# Side-chain edits in a minibinder against a GNAT family acetyltransferase

Target, a GNAT family acetyltransferase from Micromonosporaceae: MLLRTSQPADYQQMADILYGMGHDQEGWDYQYAAEGGPDPSLPSWVAVDGNEVLGLVEGRFDSTYDERIEQPDHPLPHAWIYLIGVRPDAQRKGIGTALVRYFAEQAALAGCSFVALSPDQSDDDVMKRVAFFRSCGLAPLINGDPEDVHGAPLAELLSHLR

Starting binder, 63 residues: GREERRKELREAMKEVKEQMEITFDAYLAVKNTGDEEAKRKVNQKLDELFARRRALRRALSDV

Here is the predicted structure of the unmutated complex.
Amino acid sequence: MLLRTSQPADYQQMADILYGMGHDQEGWDYQYAAEGGPDPSLPSWVAVDGNEVLGLVEGRFDSTYDERIEQPDHPLPHAWIYLIGVRPDAQRKGIGTALVRYFAEQAALAGCSFVALSPDQSDDDVMKRVAFFRSCGLAPLINGDPEDVHGAPLAELLSHLR
Amino acid sequence: GREERRKELREAMKEVKEQMEITFDAYLAVKNTGDEEAKRKVNQKLDELFARRRALRRALSDV
Repeated sequence: MLLRTSQPADYQQMADILYGMGHDQEGWDYQYAAEGGPDPSLPSWVAVDGNEVLGLVEGRFDSTYDERIEQPDHPLPHAWIYLIGVRPDAQRKGIGTALVRYFAEQAALAGCSFVALSPDQSDDDVMKRVAFFRSCGLAPLINGDPEDVHGAPLAELLSHLR
Repeated sequence: GREERRKELREAMKEVKEQMEITFDAYLAVKNTGDEEAKRKVNQKLDELFARRRALRRALSDV
């Protein structure tokens, strides 16, 4: 298994993973790009086995969110995870955790001090996603509310995921 | 405040998602036809909707 930046040849398989997760409109962005539309504007990374895409993470490293009600210790820029997905038949093999770790390593290279996200609440599996992110070290930031922003200081996240 | 702004952005995102569903269905209906004008119109609208969705996702992460 290899972690790398996504390429146009990956886009249809990334769309298919997102469709399997119920993220149809995010998948349409990748399918449209695969079929000649503009490339997606956000960076993304994939876990691959040969030519098979097993999972993906998409995010950015220039977020201005800083949970700043609390913060002088976490200077900008911040990283934000927009989505993460693993093929159903490739789950329970640590691929999701590897993608979060890889994203955090890329965020460190970009100079980020903090990683944040909002868990997807569009279906009944939100608590599984919250549990996954907490197991990676991305905890609720707003009064412990599992339906609000999660995150961690980047150094703590990388230490947790080593 | 931030909560009111976040609610406004979520409402705007719902509107874009509704338009994307209609427009992507139209895209699937025309993409393999010979109707080049219909393809061009649908592609232009998809480009606009995806750009708006990306802007809203970015704004939501910055609230």

The site has two parts. A helical stretch of the target presents W28 and Y32 among the polar Q25, E26, D29 and E35, and both binder helices lie against it. The end of binder helix 2 reaches the second part, where target strands carry E58, R60, W80 and Y82 beside a loop bearing S63 and T64.

All structures and effects on binding here are computed, not measured. Each mutant is built on the baseline, the best design so far, and compared with it.

## F50->L

Binder F50, in helix 2, rests against target W28, D29 and Y32. Relative to the baseline, F50->L lowers predicted affinity for the target.

Of those three partners, leucine reaches only Y32, and binder D47 also loses touch with target P38. The broad phenyl ring probably covers this patch better than a smaller, branched side chain can. F50 stays.

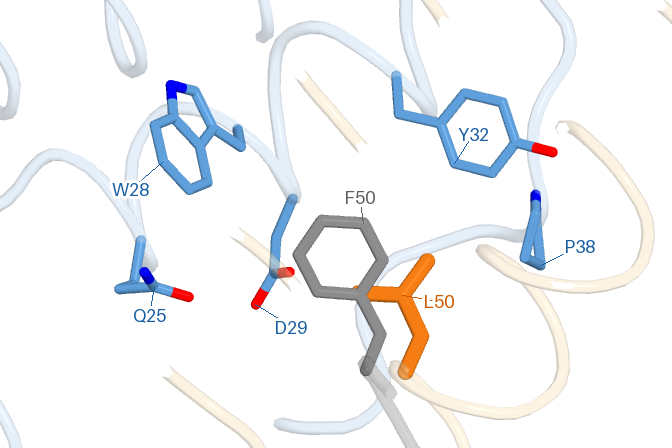
F50->L with target Q25, W28, D29, Y32 and P38, showing the old side chain in gray, the new one in orange and target residues in blue. Dashes in these pictures mark polar contacts in a single prediction; the text counts only contacts that most of the models share.

## N43->H

Binder N43, in helix 2, hydrogen-bonds through its backbone to target Y32. The binder bearing N43->H is predicted to underperform the baseline.

Histidine keeps that bond and adds both packing and another hydrogen bond with target Y32, while binder R53 switches its salt bridge from target E26 to D29. These contacts do not explain the decline. N43 stays.

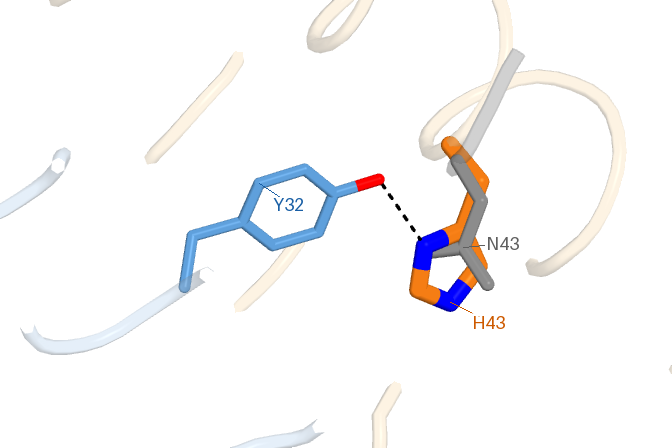
N43->H beside target Y32.

## M20->N

Binder M20, in helix 1, lies against target Q25 and W28. If the binder acquires M20->N, the complex is expected to be much less stable.

The mutant cannot be placed reliably on the target, so there are no new contacts to read. A short, polar amide may be a poor substitute for methionine's nonpolar surface. The edit is dropped.

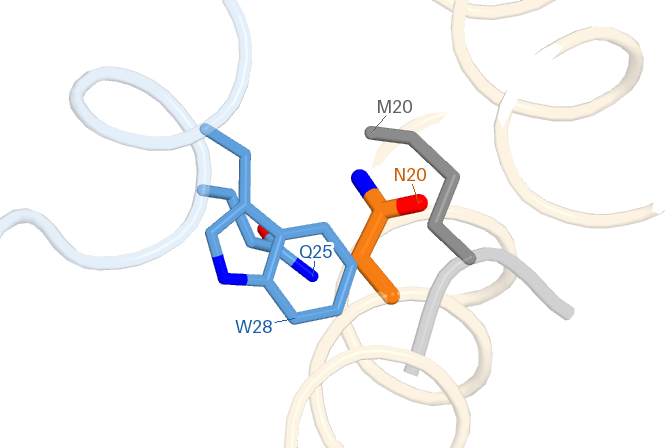
M20->N with target Q25 and W28.

## M20->L

The same binder methionine, touching target Q25 and W28, now becomes leucine. Against the baseline, M20->L greatly raises predicted affinity.

Leucine touches only target Q25, so added contacts cannot account for the gain. It is nonpolar, suits a helix and is less flexible than methionine, which may let it settle into place at a lower cost. This mutant becomes the baseline.

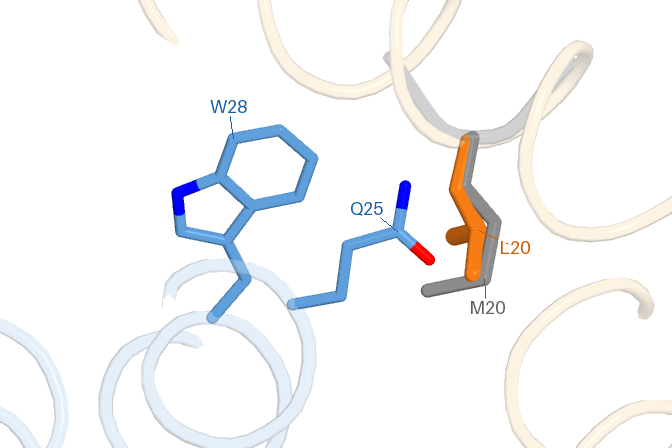
M20->L with target Q25 and W28.

## Y27->F

Binder Y27, in helix 1, leans on target Y32 and hydrogen-bonds to target E35. In the prediction, the binder bearing Y27->F underperforms the baseline.

Phenylalanine touches both residues, and binder F24 gains contact with target Q31, but the hydrogen bond goes with the hydroxyl. The target carboxylate probably prefers a donor to a bare ring. Y27 stays.

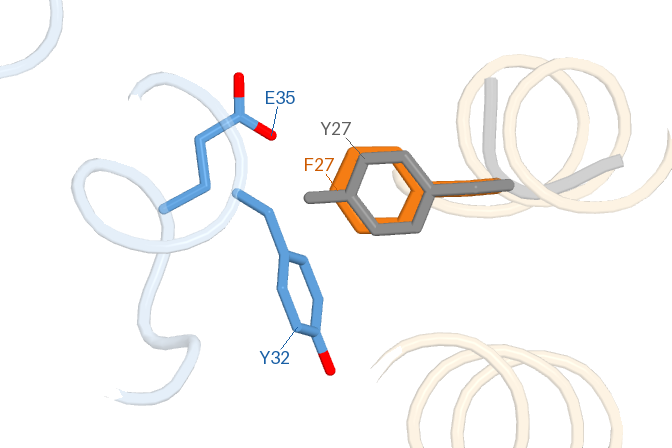
Y27->F with target Y32 and E35.

## L20->H

Binder L20 sits against target Q25. With L20->H, the modelled complex is much less stable.

Histidine hydrogen-bonds to target Q25 and touches both it and W28, but binder K17 and E21 lose their own hydrogen bonds to that glutamine. A polar ring here seems to disturb its neighbors more than its new contacts repay. L20 stays.

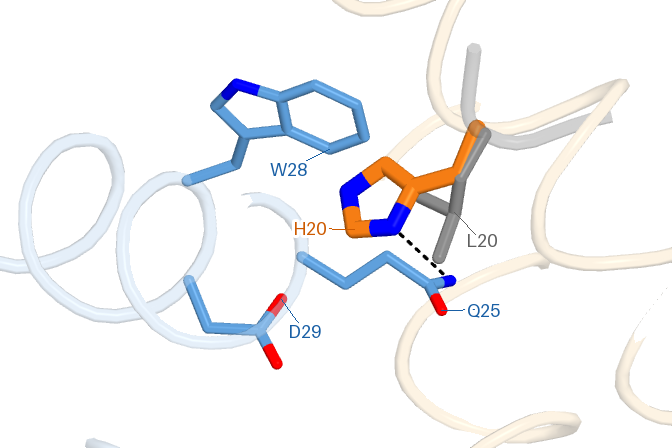
L20->H with target Q25, W28 and D29.

## L20->Y

Tyrosine now replaces the binder leucine that touches target Q25. Compared with the baseline, L20->Y sharply lowers predicted affinity.

No dependable arrangement of the complex emerges, so any explanation is tentative. A large, rigid ring with a polar tip may not fit the space beside target Q25 and W28. The baseline is unchanged.

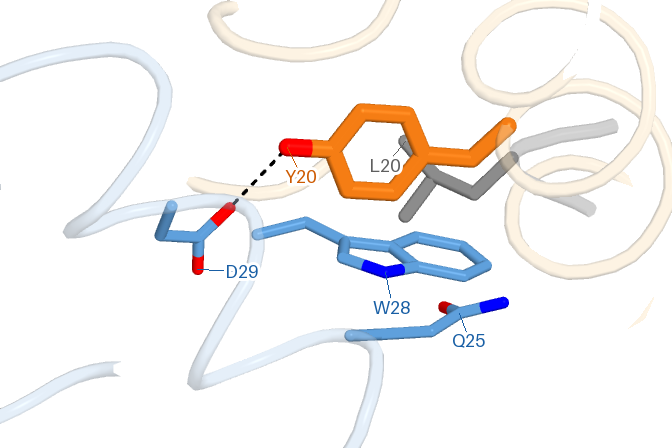
L20->Y with target Q25, W28 and D29.

## L46->A

Binder L46, in helix 2, presses against target Y32. The binder bearing L46->A is predicted to fall far short of the baseline.

Alanine still touches target Y32, and it joins binder L20, T23 and Y27 in newly contacting target W28. However, binder Y27 leaves target Y32, and binder E21 loses its hydrogen bond to target Q25 and its contact with W28. Removing leucine's bulk appears to shift the helices into a poorer fit. L46 stays.

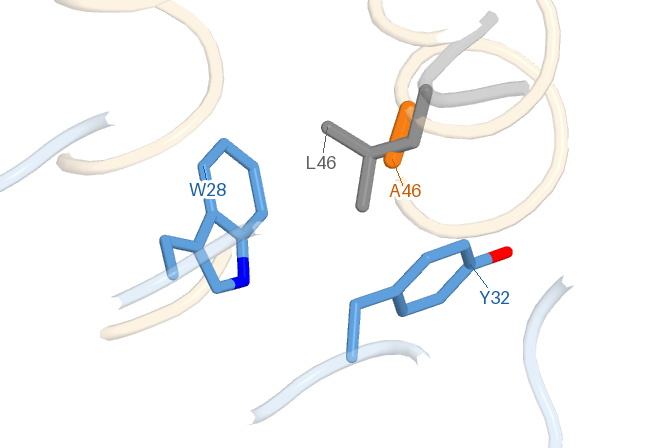
L46->A with target W28 and Y32.

## R57->H

Binder R57, late in helix 2, forms a salt bridge with target E58 and lies against target Y82. If the binder acquires R57->H, the complex is expected to be far less stable.

Histidine only grazes target Y82, the salt bridge disappears, and binder D62 loses a hydrogen bond to target T64. Being short and mostly neutral, histidine probably lacks both the reach and the charge to pair with target E58. The edit is dropped.

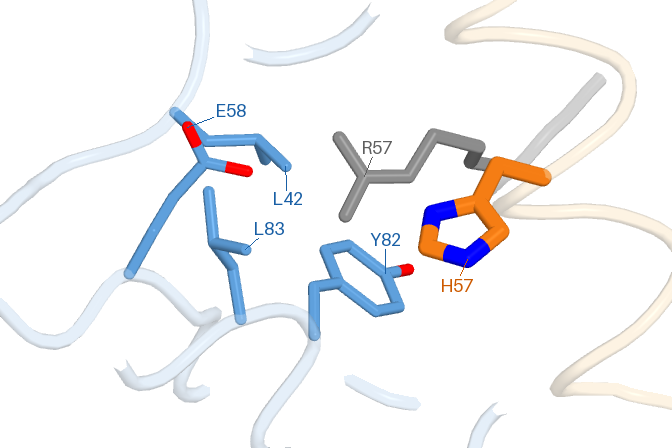
R57->H with target L42, E58, Y82 and L83.

## S61->G

Binder S61, near the end of helix 2, hydrogen-bonds to target R60 and Y82 and nestles against target W80 and Y82. S61->G takes predicted affinity far below the baseline.

Glycine makes only glancing contact with target S63 and Y65, and neighboring binder D62 loses hydrogen bonds to target T64. The missing hydroxyl, together with glycine's flexibility, likely loosens this end of the helix. S61 stays.

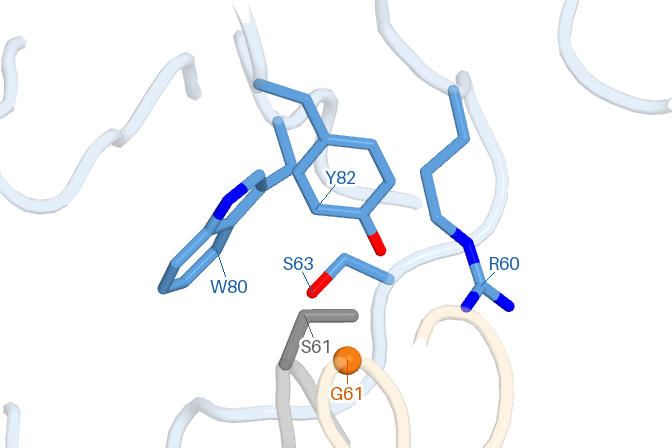
S61->G with target R60, S63, W80 and Y82.

## N43->I

Binder N43, whose backbone hydrogen-bonds to target Y32, now becomes isoleucine. The binder bearing N43->I is computed to underperform the baseline.

Isoleucine rests against target Y32, but the backbone bond is gone. Histidine keeps that bond and also fares worse, so its loss is unlikely to be the whole reason. The position may simply suit a small polar residue better than a bulkier one. N43 stays.

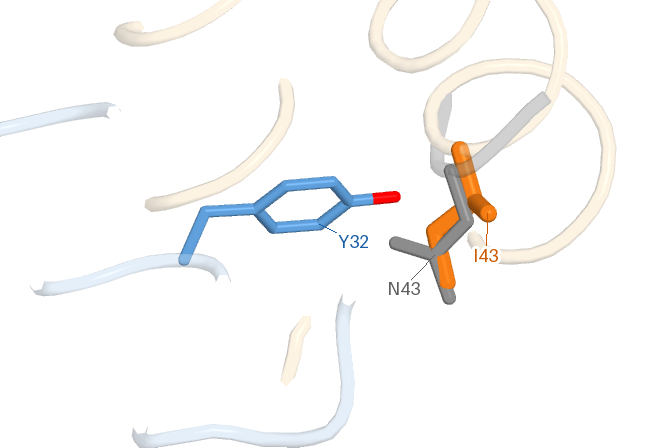
N43->I beside target Y32.

## R6->L

Binder R6, early in helix 1, sits near the like charge of target R68. With R6->L, the complex is expected to be about as stable as before.

Leucine makes no lasting contact with the target. Meanwhile, binder R2 comes close to target R68 and loses a salt bridge with target E67, so the repulsion may merely pass from one arginine to another. The edit is not carried forward.

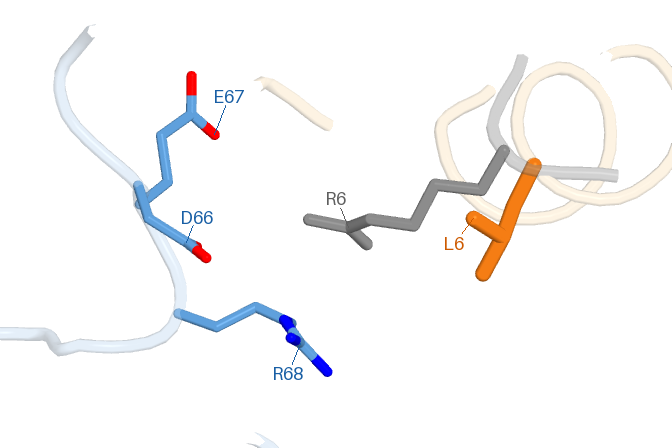
R6->L with target D66, E67 and R68.

## F50->H

Histidine replaces binder F50, the ring spanning target W28, D29 and Y32. Relative to the baseline, F50->H greatly lowers predicted affinity.

The binder's placement is too uncertain for contacts to be assigned. Taken with the leucine mutant, this suggests that the patch needs both breadth and nonpolar character, which a smaller, polar ring does not supply. F50 stays.

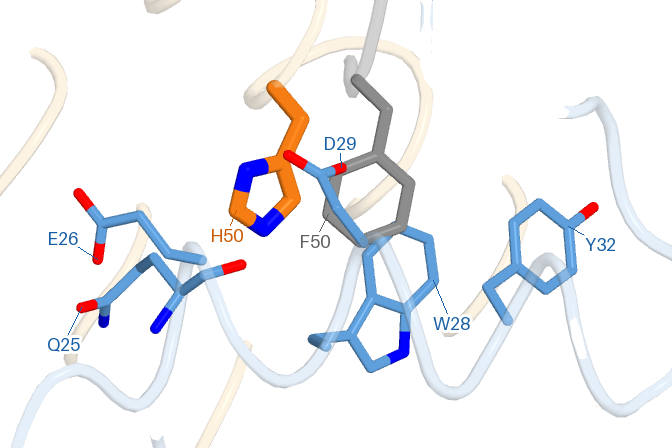
F50->H with target Q25, E26, W28, D29 and Y32.

## D62->S

Binder D62, at the tip of helix 2, forms a salt bridge with target R60 and hydrogen-bonds to the backbone and side chain of target T64. The binder bearing D62->S is predicted to underperform the baseline by a wide margin.

Serine only brushes target R60, T64 and Y65, and binder S61 loses its hydrogen bond to target R60. The carboxylate probably holds together a polar network that a neutral hydroxyl cannot sustain. Binder D62 stays.

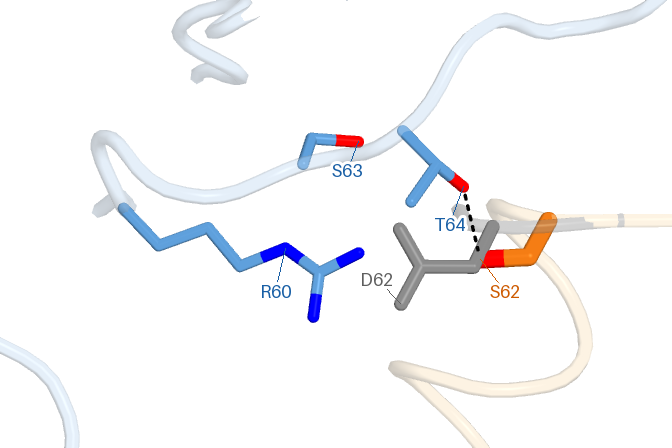
D62->S with target R60, S63 and T64.

## R57->K

Binder R57, paired with target E58 and touching target Y82, now becomes lysine. If the binder acquires R57->K, the complex is expected to be more stable.

Lysine preserves both interactions, adds contact with target L42, and hydrogen-bonds through its backbone to target Y82. Unlike histidine, it retains length and positive charge, and its slimmer tip may fit here better than arginine's. This mutant becomes the baseline.

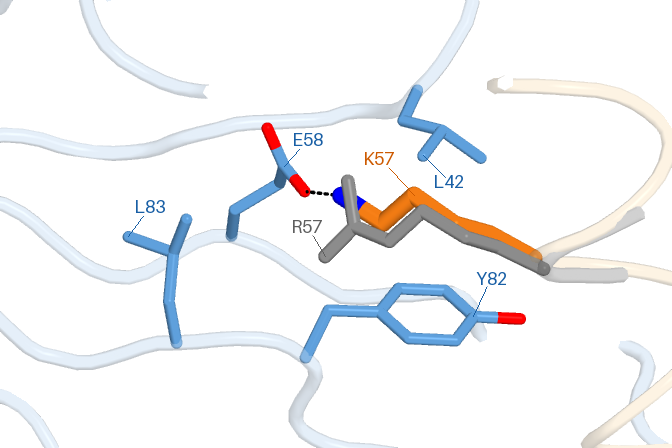
R57->K with target L42, E58, Y82 and L83.

## F50->I

Binder F50 still covers target W28, D29 and Y32. Against the new baseline, F50->I sharply lowers predicted affinity.

Like leucine, isoleucine keeps only target Y32. Binder K57 and R58 also lose contact with target L42, and binder E21 loses its hydrogen bond to target Q25. Reduced coverage is again the likely cause, perhaps compounded by branching close to the backbone, which helices accommodate less readily. F50 stays.

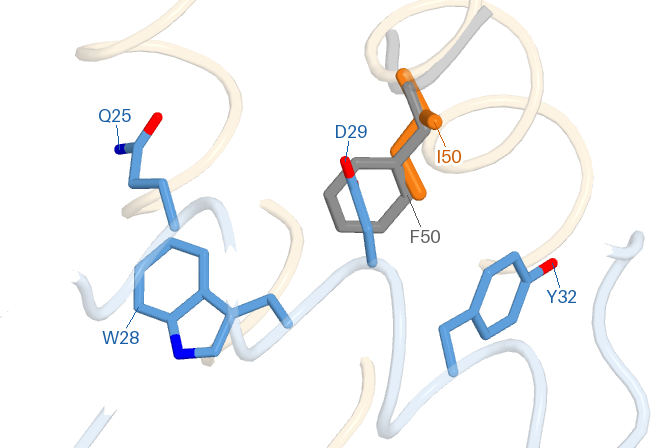
F50->I with target Q25, W28, D29 and Y32.

## M20->L/R57->K

The best design carries M20->L/R57->K and is predicted to bind far better than the starting binder, with a confidently modelled interface.

Final sequence: GREERRKELREAMKEVKEQLEITFDAYLAVKNTGDEEAKRKVNQKLDELFARRRALKRALSDV

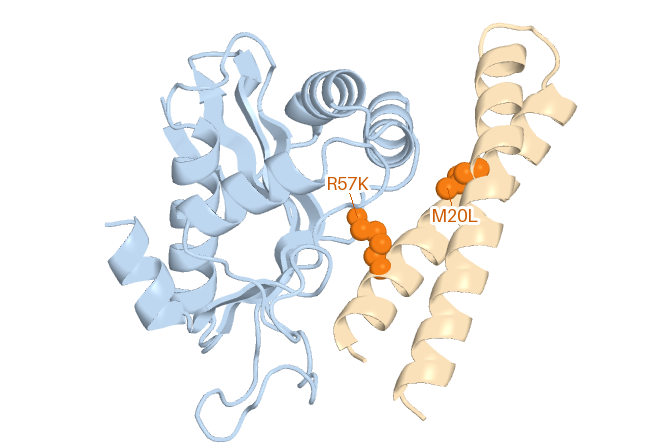
The whole final complex, with the target in pale blue, the binder in pale orange and the M20->L/R57->K side chains as orange spheres.

## What this target wants from a binder

At the target's helical patch, the predictions favor well-fitted nonpolar side chains: leucine at binder position 20 against target Q25, leucine at binder 46 against target Y32, and phenylalanine at binder 50 across target W28, D29 and Y32. Around these, they favor binder Y27, whose hydroxyl reaches target E35, and the small, polar binder N43.

At the target's strands and loop, the predictions favor charge pairing and hydrogen bonds. Binder position 57 does best with a long positive side chain facing target E58, lysine ahead of arginine. Binder S61 supplies a hydroxyl for target R60 and Y82, and binder D62 a carboxylate for target R60 and T64.

On the binder, the predictions argue against polar or aromatic residues at 20, smaller or more polar replacements at 50, bulkier ones at 43, and trimming 46 or 61. They also disfavor removing the hydroxyl at 27 or the charge at 57 or 62. Extra contacts alone are a poor guide: the predictions favor side chains that fit while leaving their neighbors' interactions intact.